# Side-chain changes in a minibinder against a putative Se/S carrier protein

The site posed the problem of covering small hydrophobic side chains, mostly valines on a helix and neighbouring strands, while accommodating the hydroxyl and charged groups around them. It belonged to a putative Se/S carrier protein-like domain-containing protein from Gammaproteobacteria.

Target sequence: MEEFLFLFHSTVGVVQTRKLLQASGVSFRVADIPRTLRGGCGLCIRLQCPPGTEQQWVLPGATQAIYRCEGEAFEQVAVYASSPG

Starting binder, 68 residues: SRRERDERFARRVVRIVLAEFDRRGNPPSFRRAARRFARAFADDISRKDLDYTVEEAAQTFIEILSDI

Modelled complex:
């Protein structure tokens, strides 16, 4: 189990992804974007899952980036364009 | 105008969210963040031309507050 942080192009993406995570039973929380990260205004999702399984919650057009959390540090795992889907 | 309608939509959504925020007795220090995020959500709905009523948007966002 590792912790991953998801960034979104919009808060709608947060809502959409939260619904999937809630239905799946994955441990997650919604939070402010950490000050050390740059992204659009809004919220992020932190979730815990086995490494490599985090990709299943990527929503084309919604997910902006994924970071692996290491204490207070973040390692970028992926970056996605806002469109097209 | 479209801009005026979008502004009215956002203001109404924010008003409902903040009323519920205050009713729950949340710490005043978090109120500014709640306003900012609720406004961003309403603006995203308008930008994407999504089919939300004011009440639906407000209720959806209020559910997210429970996870923060």
């Amino acid at each position: 189990m590792e912790e991953f942080l998801f960034l979104f192009h919009s808060t709608v993406g947060v809502v959409q992804t939260r619904k999937l995570l809630q239905a799946s039973g994955v441990s997650f929380r919604v939070a402010d974007i950490p000050r050390t990260l740059r992204g659009g205004c809004g919220l992020c999702i932190r979730l815990q899952c086995p490494p490599g399984t985090e990709q299943q919650w990527v929503l084309p057009g919604a997910t902006q980036a994924i970071y692996r959390c290491e204490g207070e540090a973040f390692e970028q795992v992926a970056v996605y364009a806002s469109s097209p889907g | 105008s479209r801009r005026e309608r979008d502004e009215r939509f956002a203001r109404r959504v924010v008003r409902i969210v903040l009323a519920e925020f205050d009713r729950r007795g949340n710490p005043p220090s978090f109120r500014r963040a709640a306003r900012r995020f609720a406004r961003a959500f309403a603006d995203d709905i308008s930008r994407k031309d999504l089919d939300y009523t004011v009440e639906e948007a407000a209720q959806t966002f209020i559910e997210i507050l429970s996870d923060i």

Nothing was measured experimentally; all structures and effects on binding were computed predictions.

At the start, the binder's second helix placed F41 and D44 at target T11, and R36 and F37 at target D32. Its third helix lay across target V15, R18 and V30. Each trial made one change to the running best.

## Trial 1. Position 67

With D changed to W at position 67, predicted binding was weaker than in the running best. The aspartate, in the third helix, had touched target V30 and formed a salt bridge with target R18. The variant could not be placed reliably, so lost charge and added bulk remained only plausible causes.

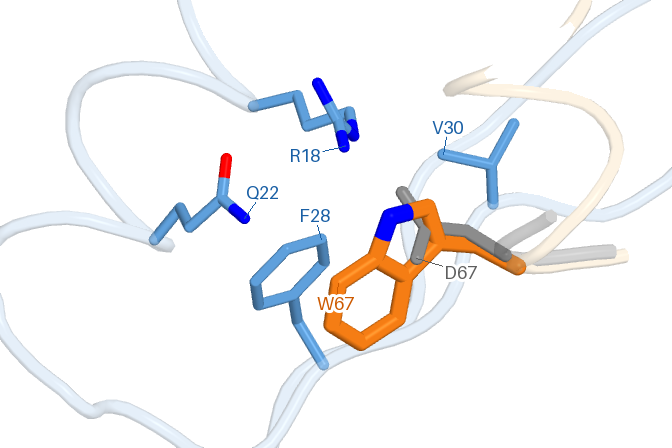
D (gray) to W (orange) at position 67, with target R18, F28 and V30 in blue. Each close-up shows one of several predicted models, with close polar atoms joined by dashes; the text goes by what most predictions agree on, which may be fewer bonds.

## Trial 2. Position 48

K to R at position 48 was predicted to be neutral for binding. The second-helix lysine had only grazed target S10 and V12, whereas arginine hydrogen-bonded to the former and rested against the latter. These closer contacts brought no evident advantage, and lysine stayed.

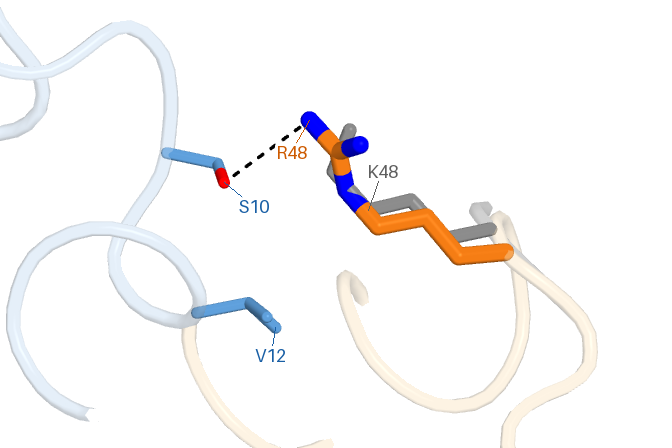
K to R at position 48, with target S10 and V12.

## Trial 3. Position 64

Incorporating I to V at position 64 greatly boosted predicted affinity, and the change was carried forward. Isoleucine had packed from the third helix against target V15 and V30. Valine kept both contacts and added target R18, while binder F61 reached target T11. Being one carbon smaller, valine may have let the helix settle more closely against the target.

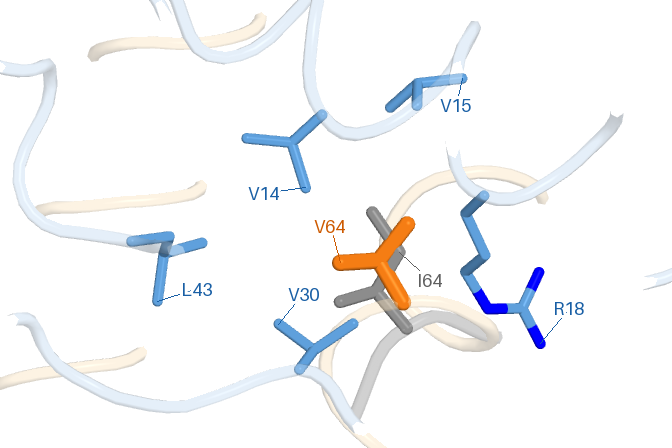
I to V at position 64, with target V15, R18 and V30.

## Trial 4. Position 61

Changing F to A at position 61 tightened the binder's modelled grip, giving a new running best. The third-helix phenylalanine had lain against target T11 and V15, but alanine made no lasting contact. Binder F37 gained target T11 and lost target G42, and the backbone of binder F41 lost its hydrogen bond to target T11. The contacts alone did not explain the gain, though removing the ring may have relieved crowding.

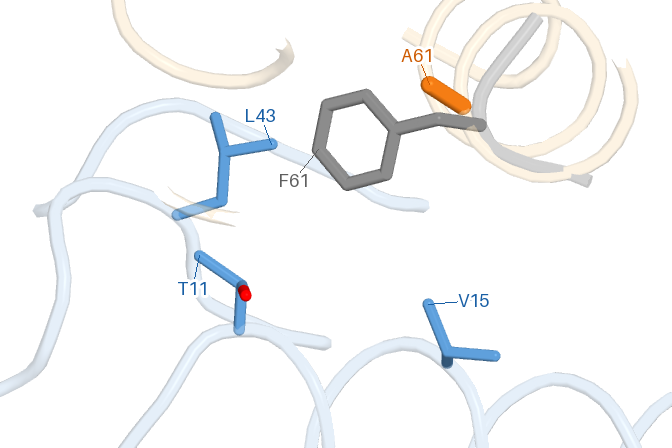
F to A at position 61, with target T11, V15 and L43.

## Trial 5. Position 68

Set against the running best, the variant with I to Y at position 68 showed superior predicted binding and was retained. The isoleucine, in the terminal loop, had touched target V30 and L43. Tyrosine also covered target A31 and D32 and hydrogen-bonded to the latter, suggesting that a broad ring suited this strand surface.

Elsewhere, binder F37 gained target V14, binder D67 gained target F28, and the backbone of binder E63 hydrogen-bonded to target R18. Binder F41 and L50 both lost contact with target V12.

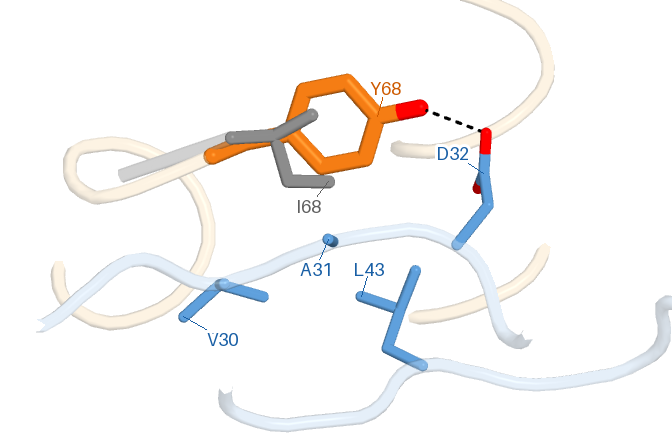
I to Y at position 68, with target V30, A31, D32 and L43.

## Trial 6. Position 47

With R changed to T at position 47, computed binding was as strong as in the running best, which kept arginine. That second-helix side chain had merely brushed target S10, so little was probably at stake when threonine made no persistent contact.

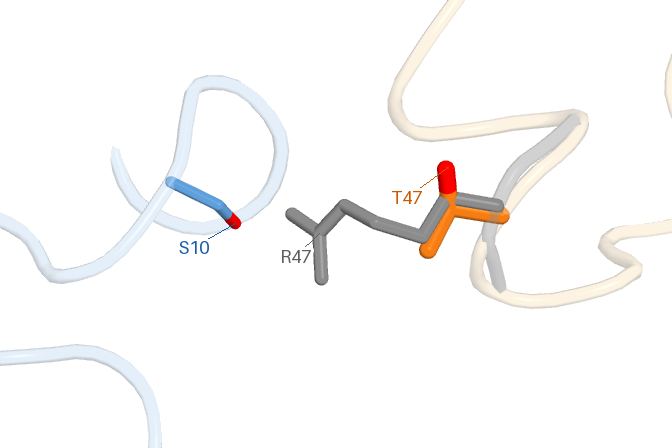
R to T at position 47, with target S10.

## Trial 7. Position 63

E to Y at position 63 was neutral for predicted binding and was not kept. Both residues hydrogen-bonded to target R18 through the backbone of the third helix, an interaction that need not depend on the side chain.

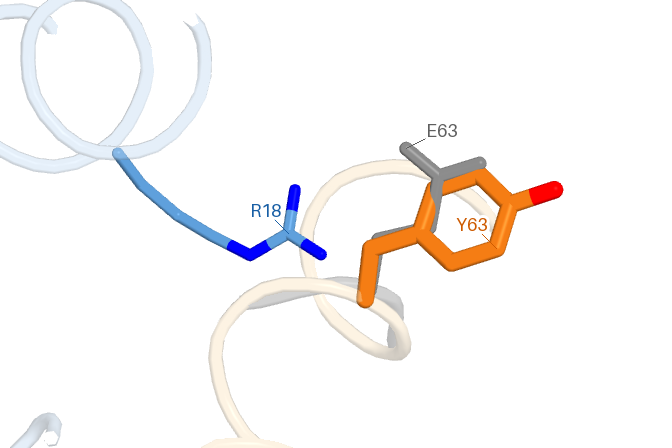
E to Y at position 63, with target R18.

## Trial 8. Position 37

Introducing F to R at position 37 sharply reduced predicted affinity. Phenylalanine had reached from the second helix to target T11, V14 and L43, and no dependable arrangement emerged for the variant. This largely nonpolar patch probably offered little compensation for stripping water from a charged guanidinium group.

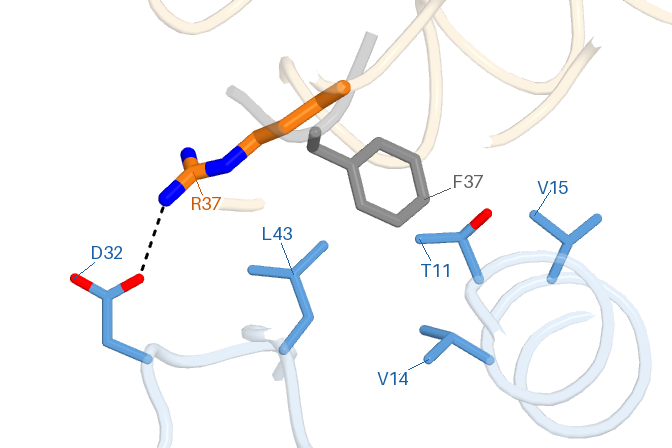
F to R at position 37, with target T11, V14 and L43.

## Trial 9. Position 44

Changing D to E at position 44 left the modelled grip as it was. The second-helix aspartate had hydrogen-bonded to the side chain and backbone of target T11. Glutamate kept these bonds, added others to target S10 and the backbone of target V12, and packed against that valine as binder K48 left it. The longer chain's flexibility may have offset the additions, and aspartate stayed.

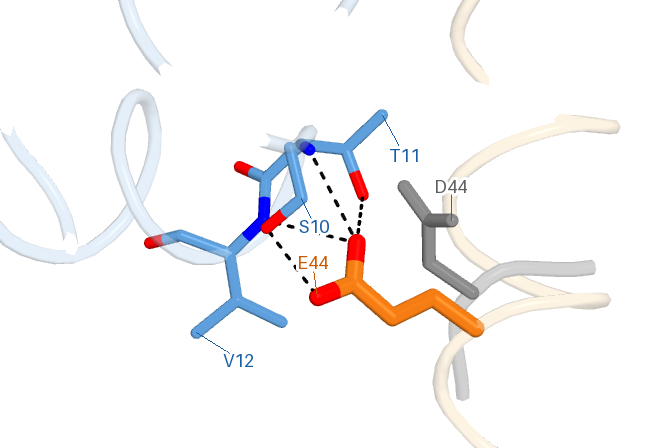
D to E at position 44, with target S10, T11 and V12.

## Trial 10. Position 67

The variant with D to E at position 67 was indistinguishable from the running best in predicted binding and was set aside. Both acids formed a salt bridge with target R18, touched target F28 and V30, and shared a backbone-to-backbone hydrogen bond with that valine. Glutamate also leaned on target R18, where binder E63 exchanged its backbone bond for a salt bridge. Taken with the tryptophan result, this suggested that charge mattered more than exact length.

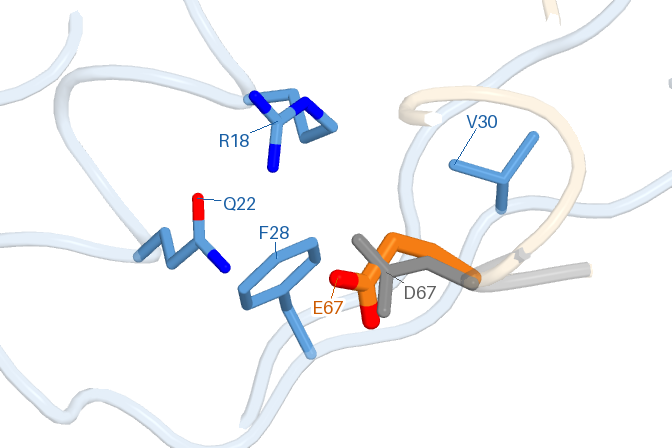
D to E at position 67, with target R18, F28 and V30.

## Trial 11. Position 40

With A changed to N at position 40, predicted binding matched the running best, and alanine remained. Either residue only skimmed target T11 from the second helix, and the amide found no hydrogen-bond partner on the target. Binder L50 regained target V12 without evident benefit.

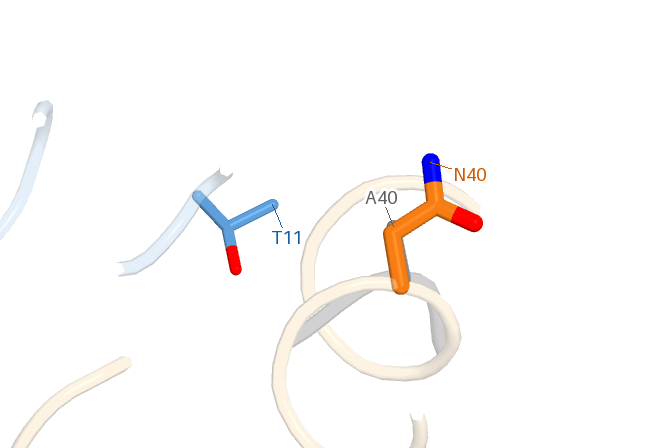
A to N at position 40, with target T11.

## Trial 12. Position 63

E to Q at position 63 was computed to be neutral for binding and was not adopted. The backbone hydrogen bond to target R18 survived removal of the charge, again suggesting that this side chain contributed little.

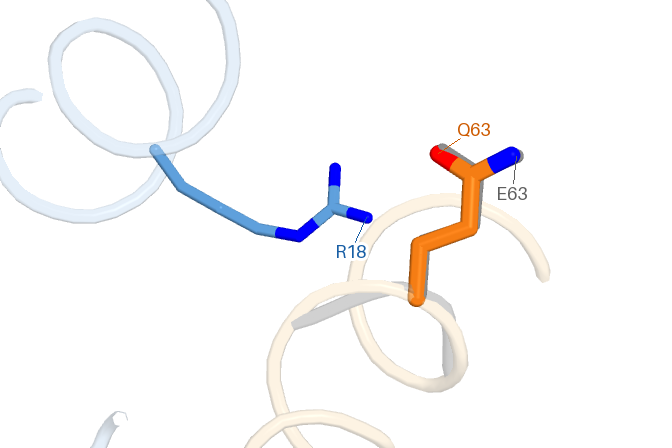
E to Q at position 63, with target R18.

## Trial 13. Position 64

Incorporating V to M at position 64 greatly reduced predicted affinity. Methionine kept valine's contacts with target R18 and V30 but lost target V15, and binder F37 lost target V14. New packing of binder F41 and L50 against target V12, and of binder D67 against target R18, did not compensate. Since isoleucine had also fared far worse than valine, the space probably suited only a compact side chain.

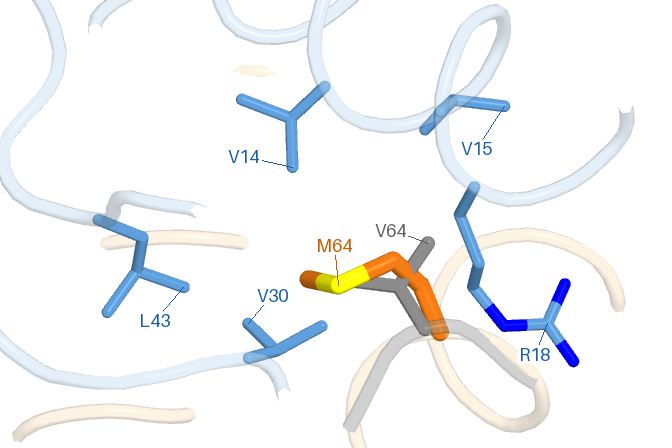
V to M at position 64, with target V15, R18 and V30.

## Trial 14. Position 47

Changing R to K at position 47 did not alter the predicted grip, and arginine stayed. Lysine lost the faint contact with target S10, while binder L50 met target V12. As with threonine, the position appeared peripheral.

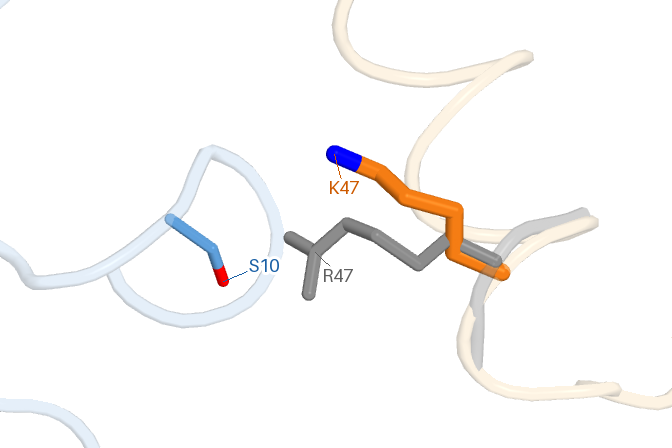
R to K at position 47, with target S10.

## Trial 15. Position 60

Compared with the running best, the variant with T to I at position 60 showed equivalent computed binding and was not retained. Both β-branched residues rested on target V15 from the third helix, so threonine apparently supplied enough nonpolar surface already.

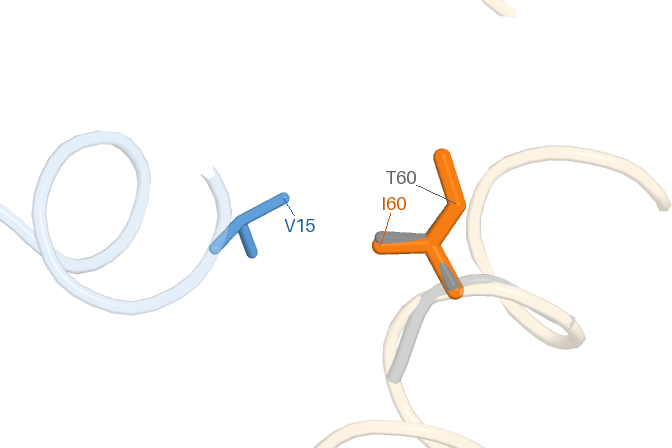
T to I at position 60, with target V15.

## Trial 16. Position 41

With F changed to S at position 41, modelled binding was weaker than in the running best. The ring, on the second helix, had covered target T11 and V15, whereas serine scarcely reached the former. Lost hydrophobic burial probably outweighed a new salt bridge between binder E63 and target R18.

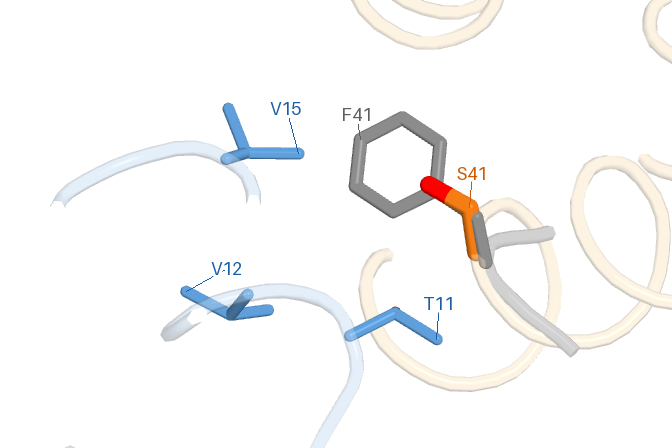
F to S at position 41, with target T11, V12 and V15.

## Trial 17. Position 68

Y to F at position 68 was predicted to be neutral for binding, and tyrosine remained. Phenylalanine covered the same target residues, V30, A31, D32 and L43, without the hydrogen bond. Tyrosine's advantage over isoleucine therefore probably came from its ring more than its hydroxyl.

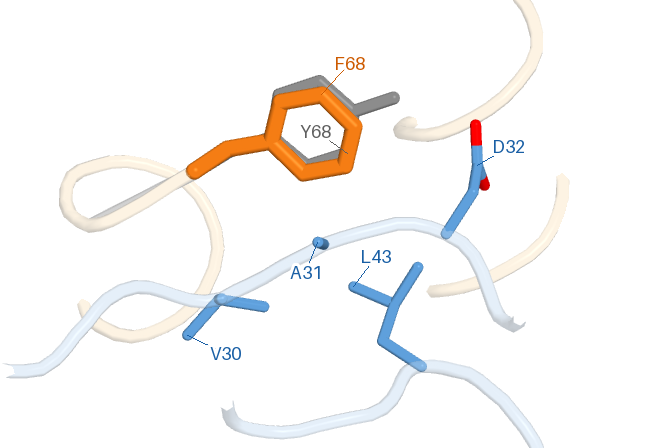
Y to F at position 68, with target V30, A31, D32 and L43.

## Trial 18. Position 48

Introducing K to I at position 48 left predicted affinity about the same, and lysine was kept. Lysine by now lay against target V12, which isoleucine hardly reached, while binder L50 regained that valine. As with arginine, the closeness of this contact seemed unimportant.

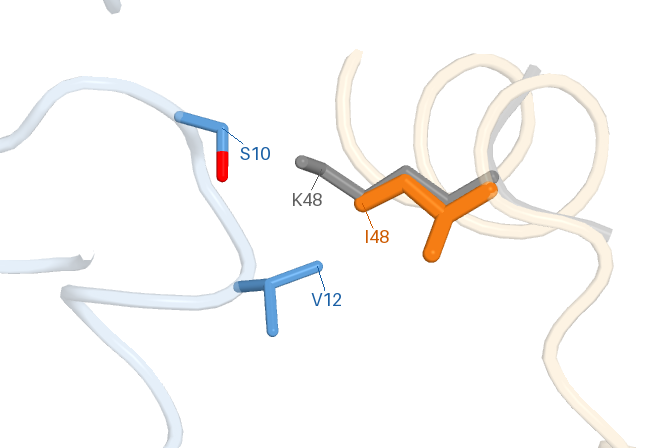
K to I at position 48, with target S10 and V12.

## The best design and what the predictions favored

The best design combined I to V at position 64, F to A at position 61 and I to Y at position 68. Its predicted binding was far better than that of the start, and its interface was modelled with confidence.

Final sequence: SRRERDERFARRVVRIVLAEFDRRGNPPSFRRAARRFARAFADDISRKDLDYTVEEAAQTAIEVLSDY

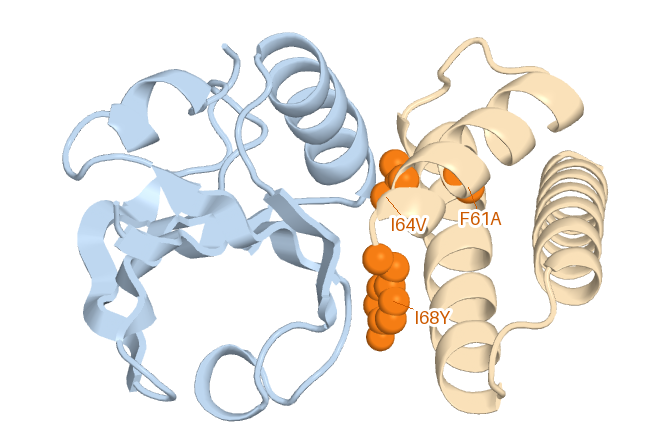
The final complex, with the target pale blue, the binder pale orange and side chains differing from the start as orange spheres.

The predictions favored hydrophobic side chains sized to their places. These were phenylalanine at binder positions 37 and 41, over target T11, V14, V15 and L43; compact valine at position 64, between target V15 and V30; and an aromatic ring at position 68, along the target strand. At position 61, alanine was preferred to phenylalanine despite making no steady contact.

Among the binder's polar groups, either acid served at position 67, opposite target R18. Either also served at position 44, beside target T11, although no other kind of residue was tried there. Binder positions 40, 47, 48, 60 and 63 were indifferent to the changes tried, and extra peripheral hydrogen bonds brought no predicted gain. The changes to avoid were a charged or small polar residue in place of the rings at positions 37 and 41, larger side chains at positions 61 and 64, and a bulky neutral residue in place of the acid at position 67.